Our target is the TIGR03086 family metal-binding protein from Mycobacterium tuberculosis.

Target sequence: MDPLMAHQRAQDAFAALLANVRADQLGGPTPCSEWTINDLIEHVVGGNEQVGRWAASPIEPPARPDGLVAAHQAAAAVAHEIFAAPGGMSATFKLPLGEVPGQVFIGLRTTDVLTHAWDLAAATGQSTDLDPELAVERLPPPP

Starting minibinder sequence: MKKYRGFFFPEKKNTDYFARVLDVVIDDEKNTLRFSYEKDGEIREEVFNIDEVGLLEEEVADYLMVVVDLPNGTTWFLVLKPEEEQ

Predicted complex (target, then binder):
Amino acid sequence: MDPLMAHQRAQDAFAALLANVRADQLGGPTPCSEWTINDLIEHVVGGNEQVGRWAASPIEPPARPDGLVAAHQAAAAVAHEIFAAPGGMSATFKLPLGEVPGQVFIGLRTTDVLTHAWDLAAATGQSTDLDPELAVERLPPPP
Amino acid sequence: MKKYRGFFFPEKKNTDYFARVLDVVIDDEKNTLRFSYEKDGEIREEVFNIDEVGLLEEEVADYLMVVVDLPNGTTWFLVLKPEEEQ
Repeated sequence: MDPLMAHQRAQDAFAALLANVRADQLGGPTPCSEWTINDLIEHVVGGNEQVGRWAASPIEPPARPDGLVAAHQAAAAVAHEIFAAPGGMSATFKLPLGEVPGQVFIGLRTTDVLTHAWDLAAATGQSTDLDPELAVERLPPPP
Repeated sequence: MKKYRGFFFPEKKNTDYFARVLDVVIDDEKNTLRFSYEKDGEIREEVFNIDEVGLLEEEVADYLMVVVDLPNGTTWFLVLKPEEEQ
């Protein structure tokens, strides 16, 4: 699957789940034993915002709009635009412990978002059958 | 056995943190994944039976990307380069 398509599909899967999260669920547990549902959402949104901050020419994320879906979609769109720009897949991203090209970093973002979409689905009682074709390519098979 | 160096970051509440991977050994005969890493100035070693974890490897450019799902819900993302192929 094209890396940009995979990235967009992972972000869309998370957004679809997020649209069904109620405010009274945000303090609830997740499969990530140290995280509430709110912590998990903040991790994903923040991770998308971090794409610009670690770019070779850093880009500060815009202020988040109100609402969980809007905040996620805004951060995801900026991250996607950075990867999709001419030269974005070959551009250098400066992660804390080392540099990787965009074609590696987009894979990290896609897998992180998809993994946590599964976690969010499990935590909120939604279907974990999010995007089976993408899951086969990007997630480890169960043991 | 293949040896790699690189980075990984486990996801943990309160910090995204990264650790320098010093050595990764995937041993198909022993069915184990062993890796050592440096975190906060300390060297640590982890050994897993491959049947106990979810494991995915993908080559991207000259990197090996490895995703490890642990039974406790933690996911490790490794970004590695082979030492012997440089």

Plausible as they may seem, the structures and binding effects that follow are all computed, and none is measured.

## Step 1: V60F, D69L

We begin with two binder replacements, V60F and D69L, which are predicted to destabilize the complex severely. In the parent sequence, our best design so far, V60 rests against target Q103 and V104, and D69 against target P140. Phenylalanine may be too bulky, but the variant cannot be placed reliably, so that is a guess.

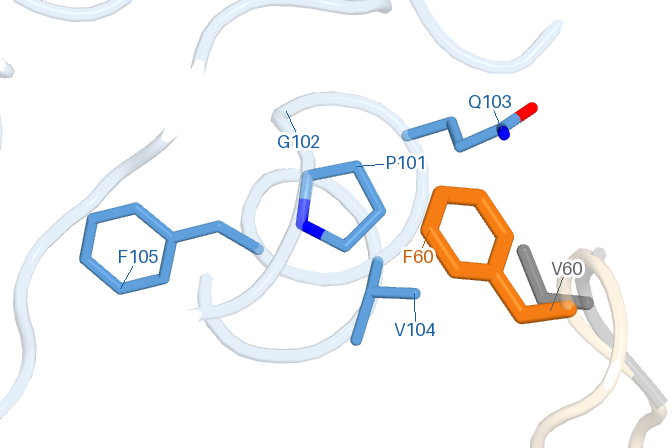
V60F, laid onto the earlier pose near target Q103 and V104, with the old side chain gray, the new one orange and target residues blue. Each close-up shows one of several predicted models, with close polar atoms joined by dashes; some don't hold up in repeat predictions, and the text doesn't count them.

## Step 2: Y63W, V67K

For Y63W with V67K, the prediction is strong destabilization. Binder Y63 hydrogen-bonds to the backbone of target E99 and covers V100, P101 and V104, while binder V67 meets target T111 and P140. The new pose is uncertain, though losing tyrosine's hydroxyl or burying a charge could each be costly.

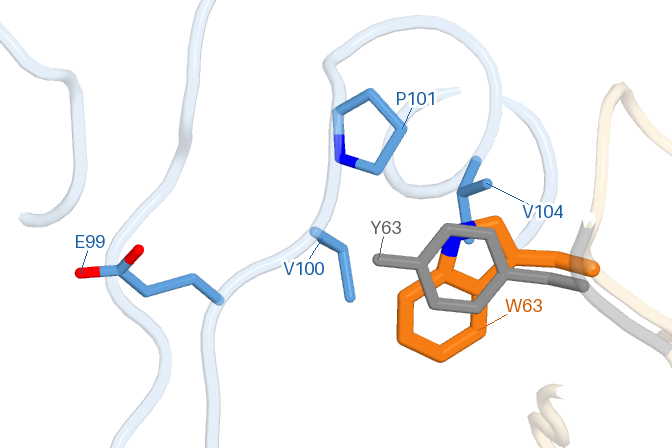
Y63W beside target E99, V100, P101 and V104.

## Step 3: R20A, E52A, F77Y

Together, R20A, E52A and F77Y are predicted to destabilize the complex greatly. Binder R20 and E52 only graze the target, whereas F77 lies against target L108, T111 and D112. That makes the added hydroxyl a suspect, although we have no dependable pose to check.

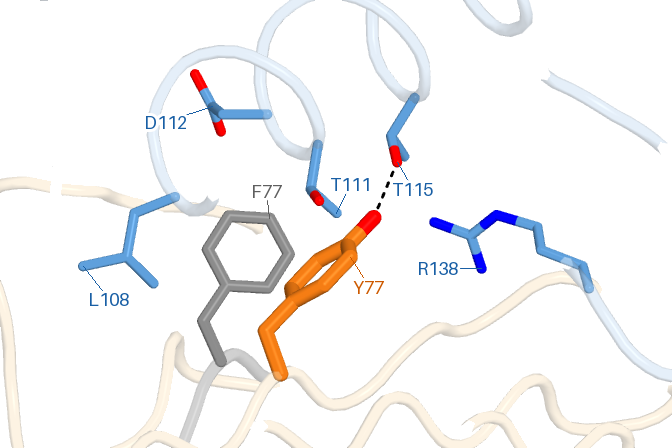
F77Y near target L108, T111 and D112.

## Step 4: F7D, M65I

Next come F7D and M65I, with a predicted loss of stability. Binder F7 covers target L97 and G98, and M65 reaches target V104, G107 and L108. Aspartate seems a poor match for a nonpolar patch, but the binding mode is unresolved.

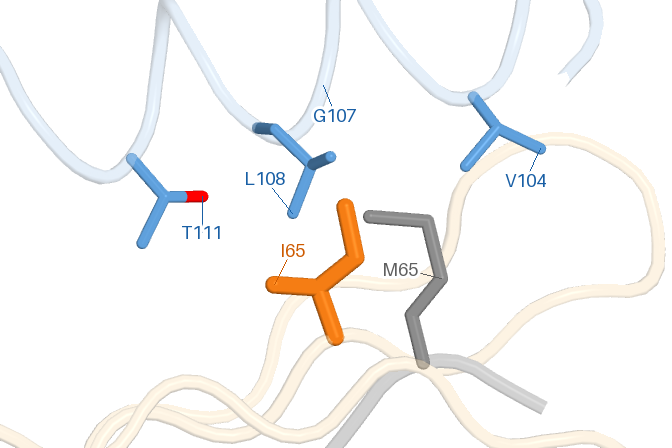
M65I near target V104, G107 and L108.

## Step 5: M65L, D69E

Combining M65L with D69E is predicted to destabilize the complex. Both replacements are conservative: the binder stays hydrophobic opposite target L108 and acidic beside target P140. Without a trustworthy pose, the contacts offer no explanation.

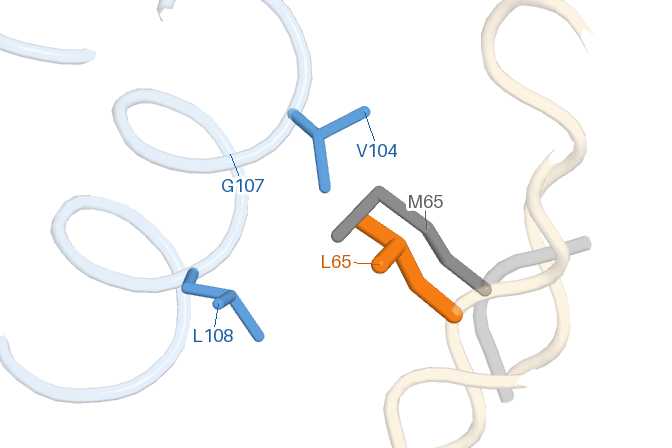
M65L beside target V104, G107 and L108.

## Step 6: D16N, L56K

A large predicted destabilization follows D16N and L56K. Binder D16 has no lasting contact, while L56 sits against target R138, L139 and P140. Lysine might be unwelcome beside that arginine, although the variant's placement is unclear.

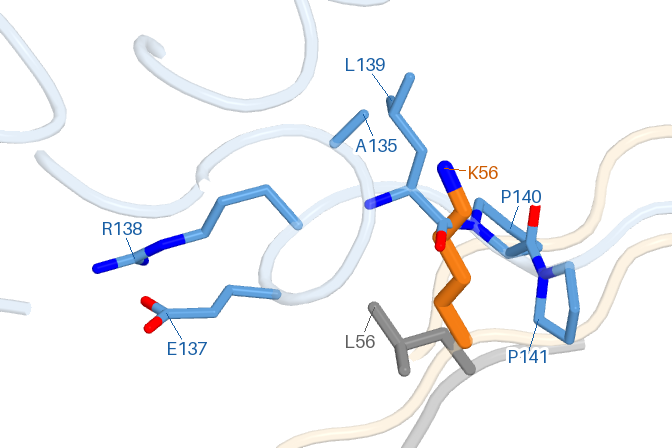
L56K, laid onto the earlier pose near target R138, L139 and P140.

## Step 7: M65L, F77S

M65L returns with F77S, and the pair is predicted to destabilize the complex. Both binder positions normally touch target L108, and serine would leave much of the ring's space empty. No reliable pose emerges to confirm this.

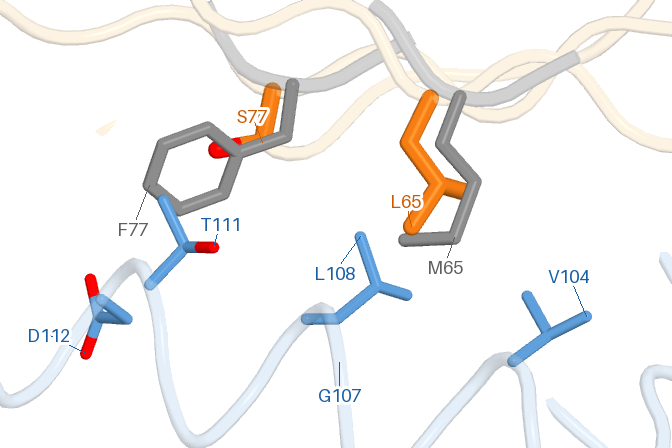
M65L and F77S near target V104, G107, L108, T111 and D112.

## Step 8: K12R, E52Q, V53L

With K12R, E52Q and V53L, predicted stability is essentially unchanged. Before and after, these binder loop positions merely brush the target, position 12 at E34 and W35, the others at P143. Presumably little is at stake, and we keep the parent sequence.

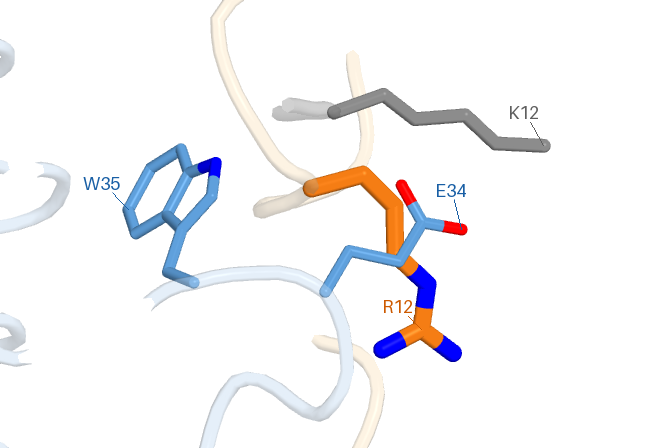
K12R beside target E34 and W35.

## Step 9: F18W, V67T

F18W and V67T are predicted to leave stability about where it was. In a binder loop, the larger ring retains target W54, P96 and L97 and adds L95. Binder T67 keeps target P140 but loses T111. Gain and loss may cancel, and neither replacement is kept.

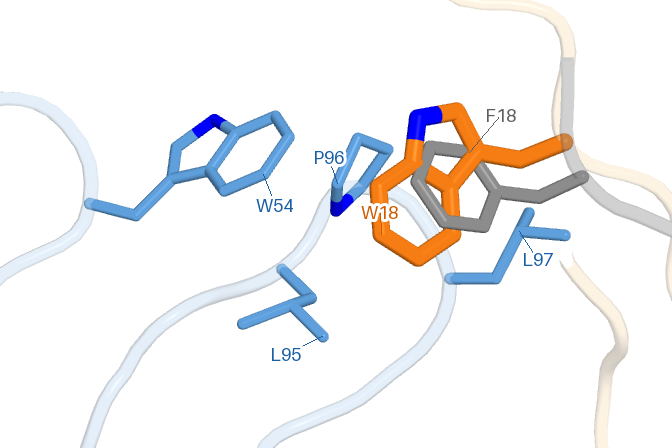
F18W among target W54, L95, P96 and L97.

## Step 10: E11Q, D69R

E11Q and D69R are predicted to stabilize the complex. Binder E11, on a strand, hydrogen-bonds to target H116 but sits near the like charge of D112. Neutral glutamine can donate as well as accept hydrogen bonds, and it bonds to both while touching target W35 and H43.

On another strand, binder R69 trades aspartate's contact with target P140 for T115, P143 and a salt bridge to D119. Binder P71 also reaches target P143, and binder N72 forms a backbone hydrogen bond with target S33. Both replacements plausibly suit this acidic surface, and both enter the parent sequence.

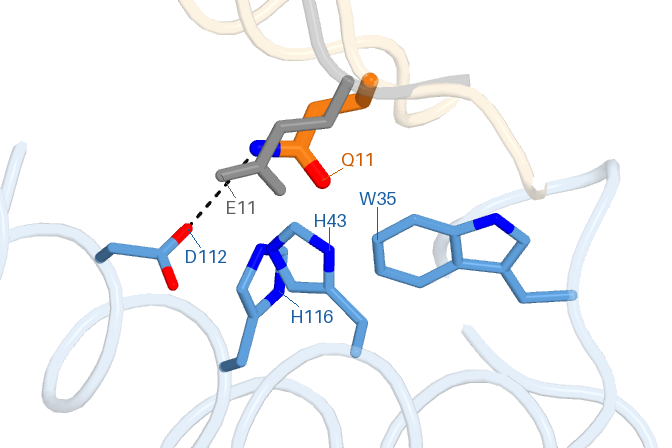
E11Q among target W35, H43, D112 and H116.

## Step 11: F9H, V53D

The prediction for F9H with V53D is a less stable complex. Binder position 9 swaps a faint contact with target L108 for one with H43, and position 53 loses its light hold on target P143. The binder's new P71 and N72 contacts also vanish, which may matter more.

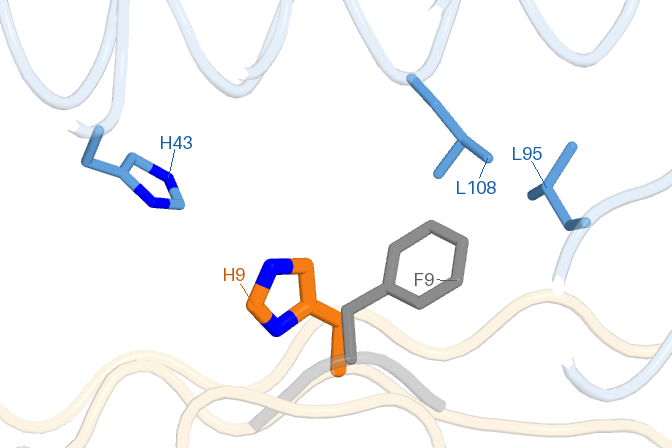
F9H near target H43, L95 and L108.

## Step 12: L55A, L56R

L55A and L56R are predicted to destabilize the complex. Binder position 55 stays marginal, while R56 adds hydrogen bonds to the backbone of target V136, E137 and L139. However, binder R69 loses target T115, and binder P71 loses target P143. Local gains may come at the neighbors' expense.

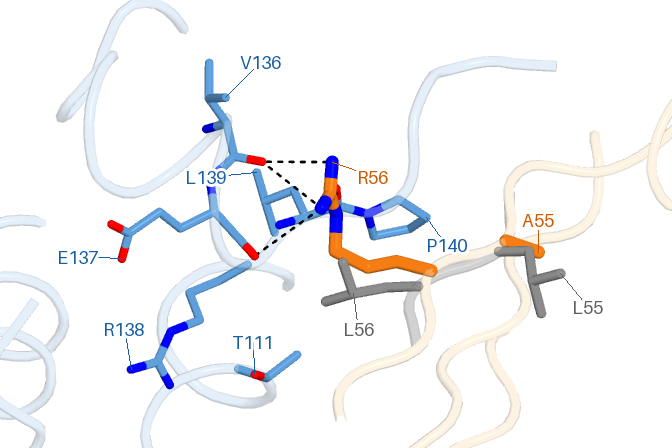
L56R and L55A near target V136, E137, R138, L139 and P140.

## Step 13: F18W, M65T

Pairing F18W with M65T brings a predicted stabilization. Binder W18 again adds target L95 to W54, P96 and L97, plausibly filling that hydrophobic patch better. The shorter binder T65 retains target L108 but gives up V104 and G107, so its contacts reveal no benefit. We cannot divide the credit, and both are carried forward.

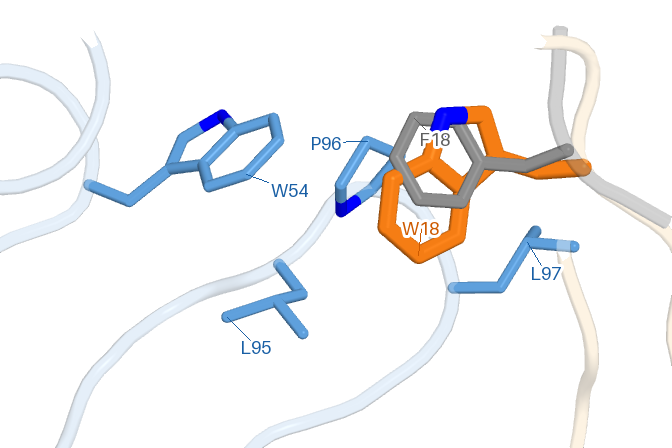
F18W against target W54, L95, P96 and L97.

## Step 14: W18F, G54L, P71L

Destabilization is predicted for W18F, G54L and P71L together. Binder L54 gains target P142, but F18 surrenders target L95 and L71 lets go of target P143. The binder also loses V67's contact with target P140 and N72's bond to target S33. These losses probably outweigh the gain.

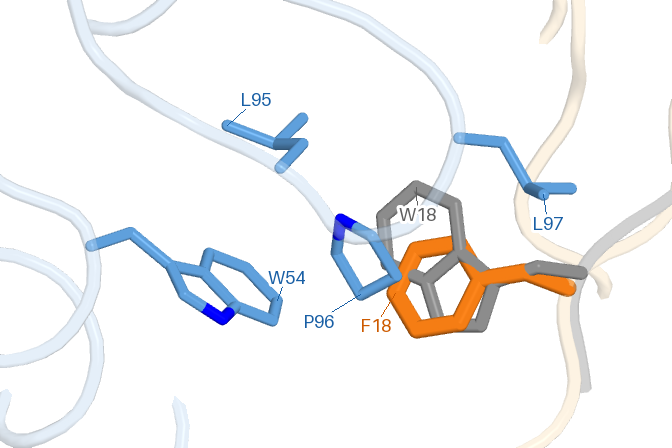
W18F beside target W54, L95, P96 and L97.

## Step 15: D16E, G73S, F77H

D16E, G73S and F77H are predicted to destabilize the complex. Binder position 16 loses a slight contact with target H43, while S73 settles against target P31 and C32 and hydrogen-bonds to D119. Binder H77 keeps only target D112, losing L108 and T111. Reduced nonpolar coverage may be the cost, despite added contacts from binder R69.

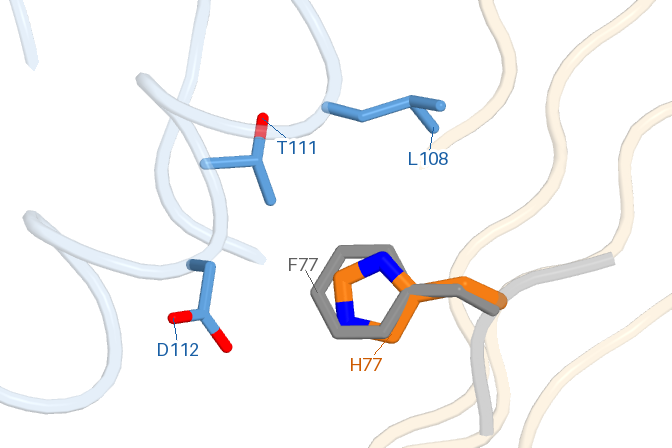
F77H near target L108, T111 and D112.

## Step 16: L56F, R69K

With L56F and R69K, the complex is predicted to lose stability. Binder F56 touches target R138 and P140, as leucine does. Binder K69 preserves target T115 and the D119 salt bridge but loses P143, and binder N72's bond to target S33 disappears. Arginine may therefore offer useful reach as well as charge.

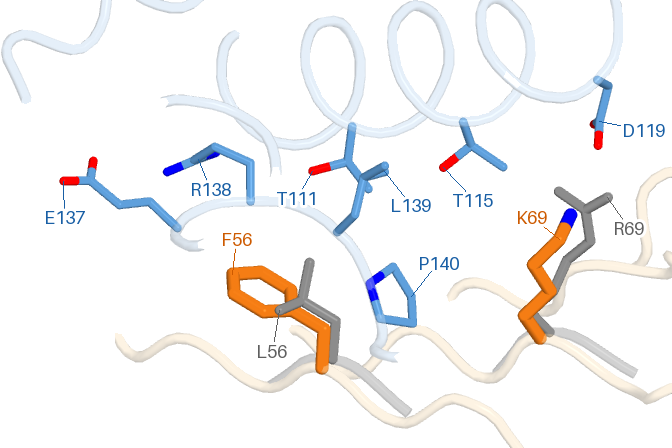
L56F and R69K near target T115, D119, R138 and P140.

## Step 17: L56M, R69P

L56M and R69P are predicted to destabilize the complex sharply. Binder M56 exchanges target R138 for L139 and keeps P140. Binder P69 touches only target P140, abandoning T115, P143 and the D119 salt bridge, and binder Q11 loses target H43. Proline lacks both charge and a backbone NH, so it may disturb the strand too.

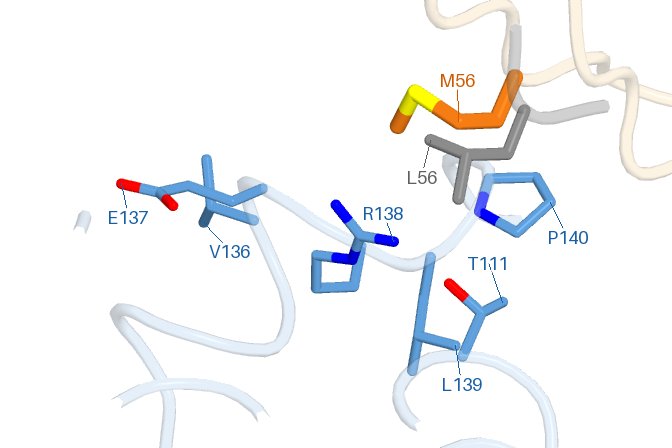
L56M near target R138, L139 and P140.

## Step 18: K12S, T74F, T75L

K12S, T74F and T75L are predicted to stabilize the complex. Binder position 12 remains peripheral, but strand position 74, previously without a lasting contact, now lays a ring against target C32, S33 and W35. Binder L75 turns a faint touch on target T115 and H116 into close contact. The added buried surface probably helps, even though binder F77 loses target T111. All three are kept.

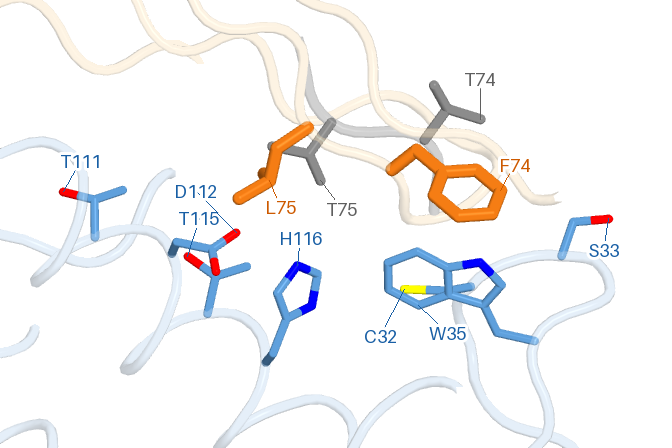
T74F and T75L near target C32, S33, W35, T115 and H116.

## The resulting design

The best design overall carries E11Q, K12S, F18W, M65T, D69R, T74F and T75L. It is predicted to form a far more stable complex than the starting binder, with a confidently modelled interface.

Final sequence: MKKYRGFFFPQSKNTDYWARVLDVVIDDEKNTLRFSYEKDGEIREEVFNIDEVGLLEEEVADYLTVVVRLPNGFLWFLVLKPEEEQ

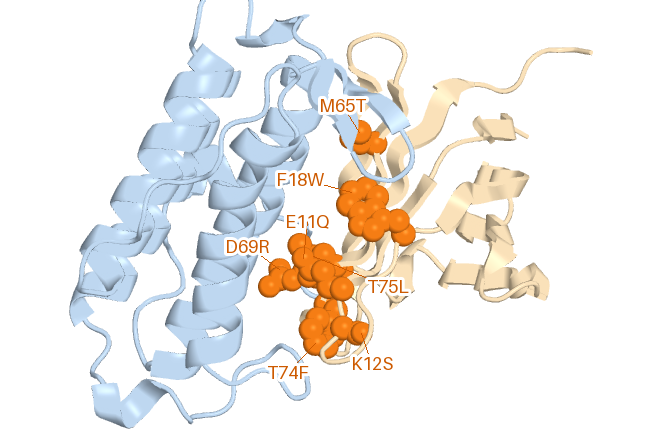
The final complex, with the target pale blue, the binder pale orange and side chains that differ from the start as orange spheres.

## What this target wants

Since replacements always came in groups, our lessons about single positions are inferences. At the target's acidic patch, the predictions favor a neutral hydrogen-bonding side chain at binder position 11, facing H43, D112 and H116. They also favor arginine at binder 69, pairing with target D119 and extending along P140 to P143.

Around these, the predictions favor nonpolar coverage. Binder F7 and W18 cover the target's L95 to L97 region, F74 covers target C32, S33 and W35, L75 covers target T115 and H116, and F77 covers target L108. Binder V60 and Y63 flank target V104, while L56 and V67 meet target P140. A small threonine suffices at binder 65.

What they disfavor, tentatively, is acid at binder 11 or 69, lysine or proline in place of R69, positive charge at 56 or 67, and more polar side chains at 7 or 77. Extra contacts at one position are not enough when the interface loses its hold elsewhere.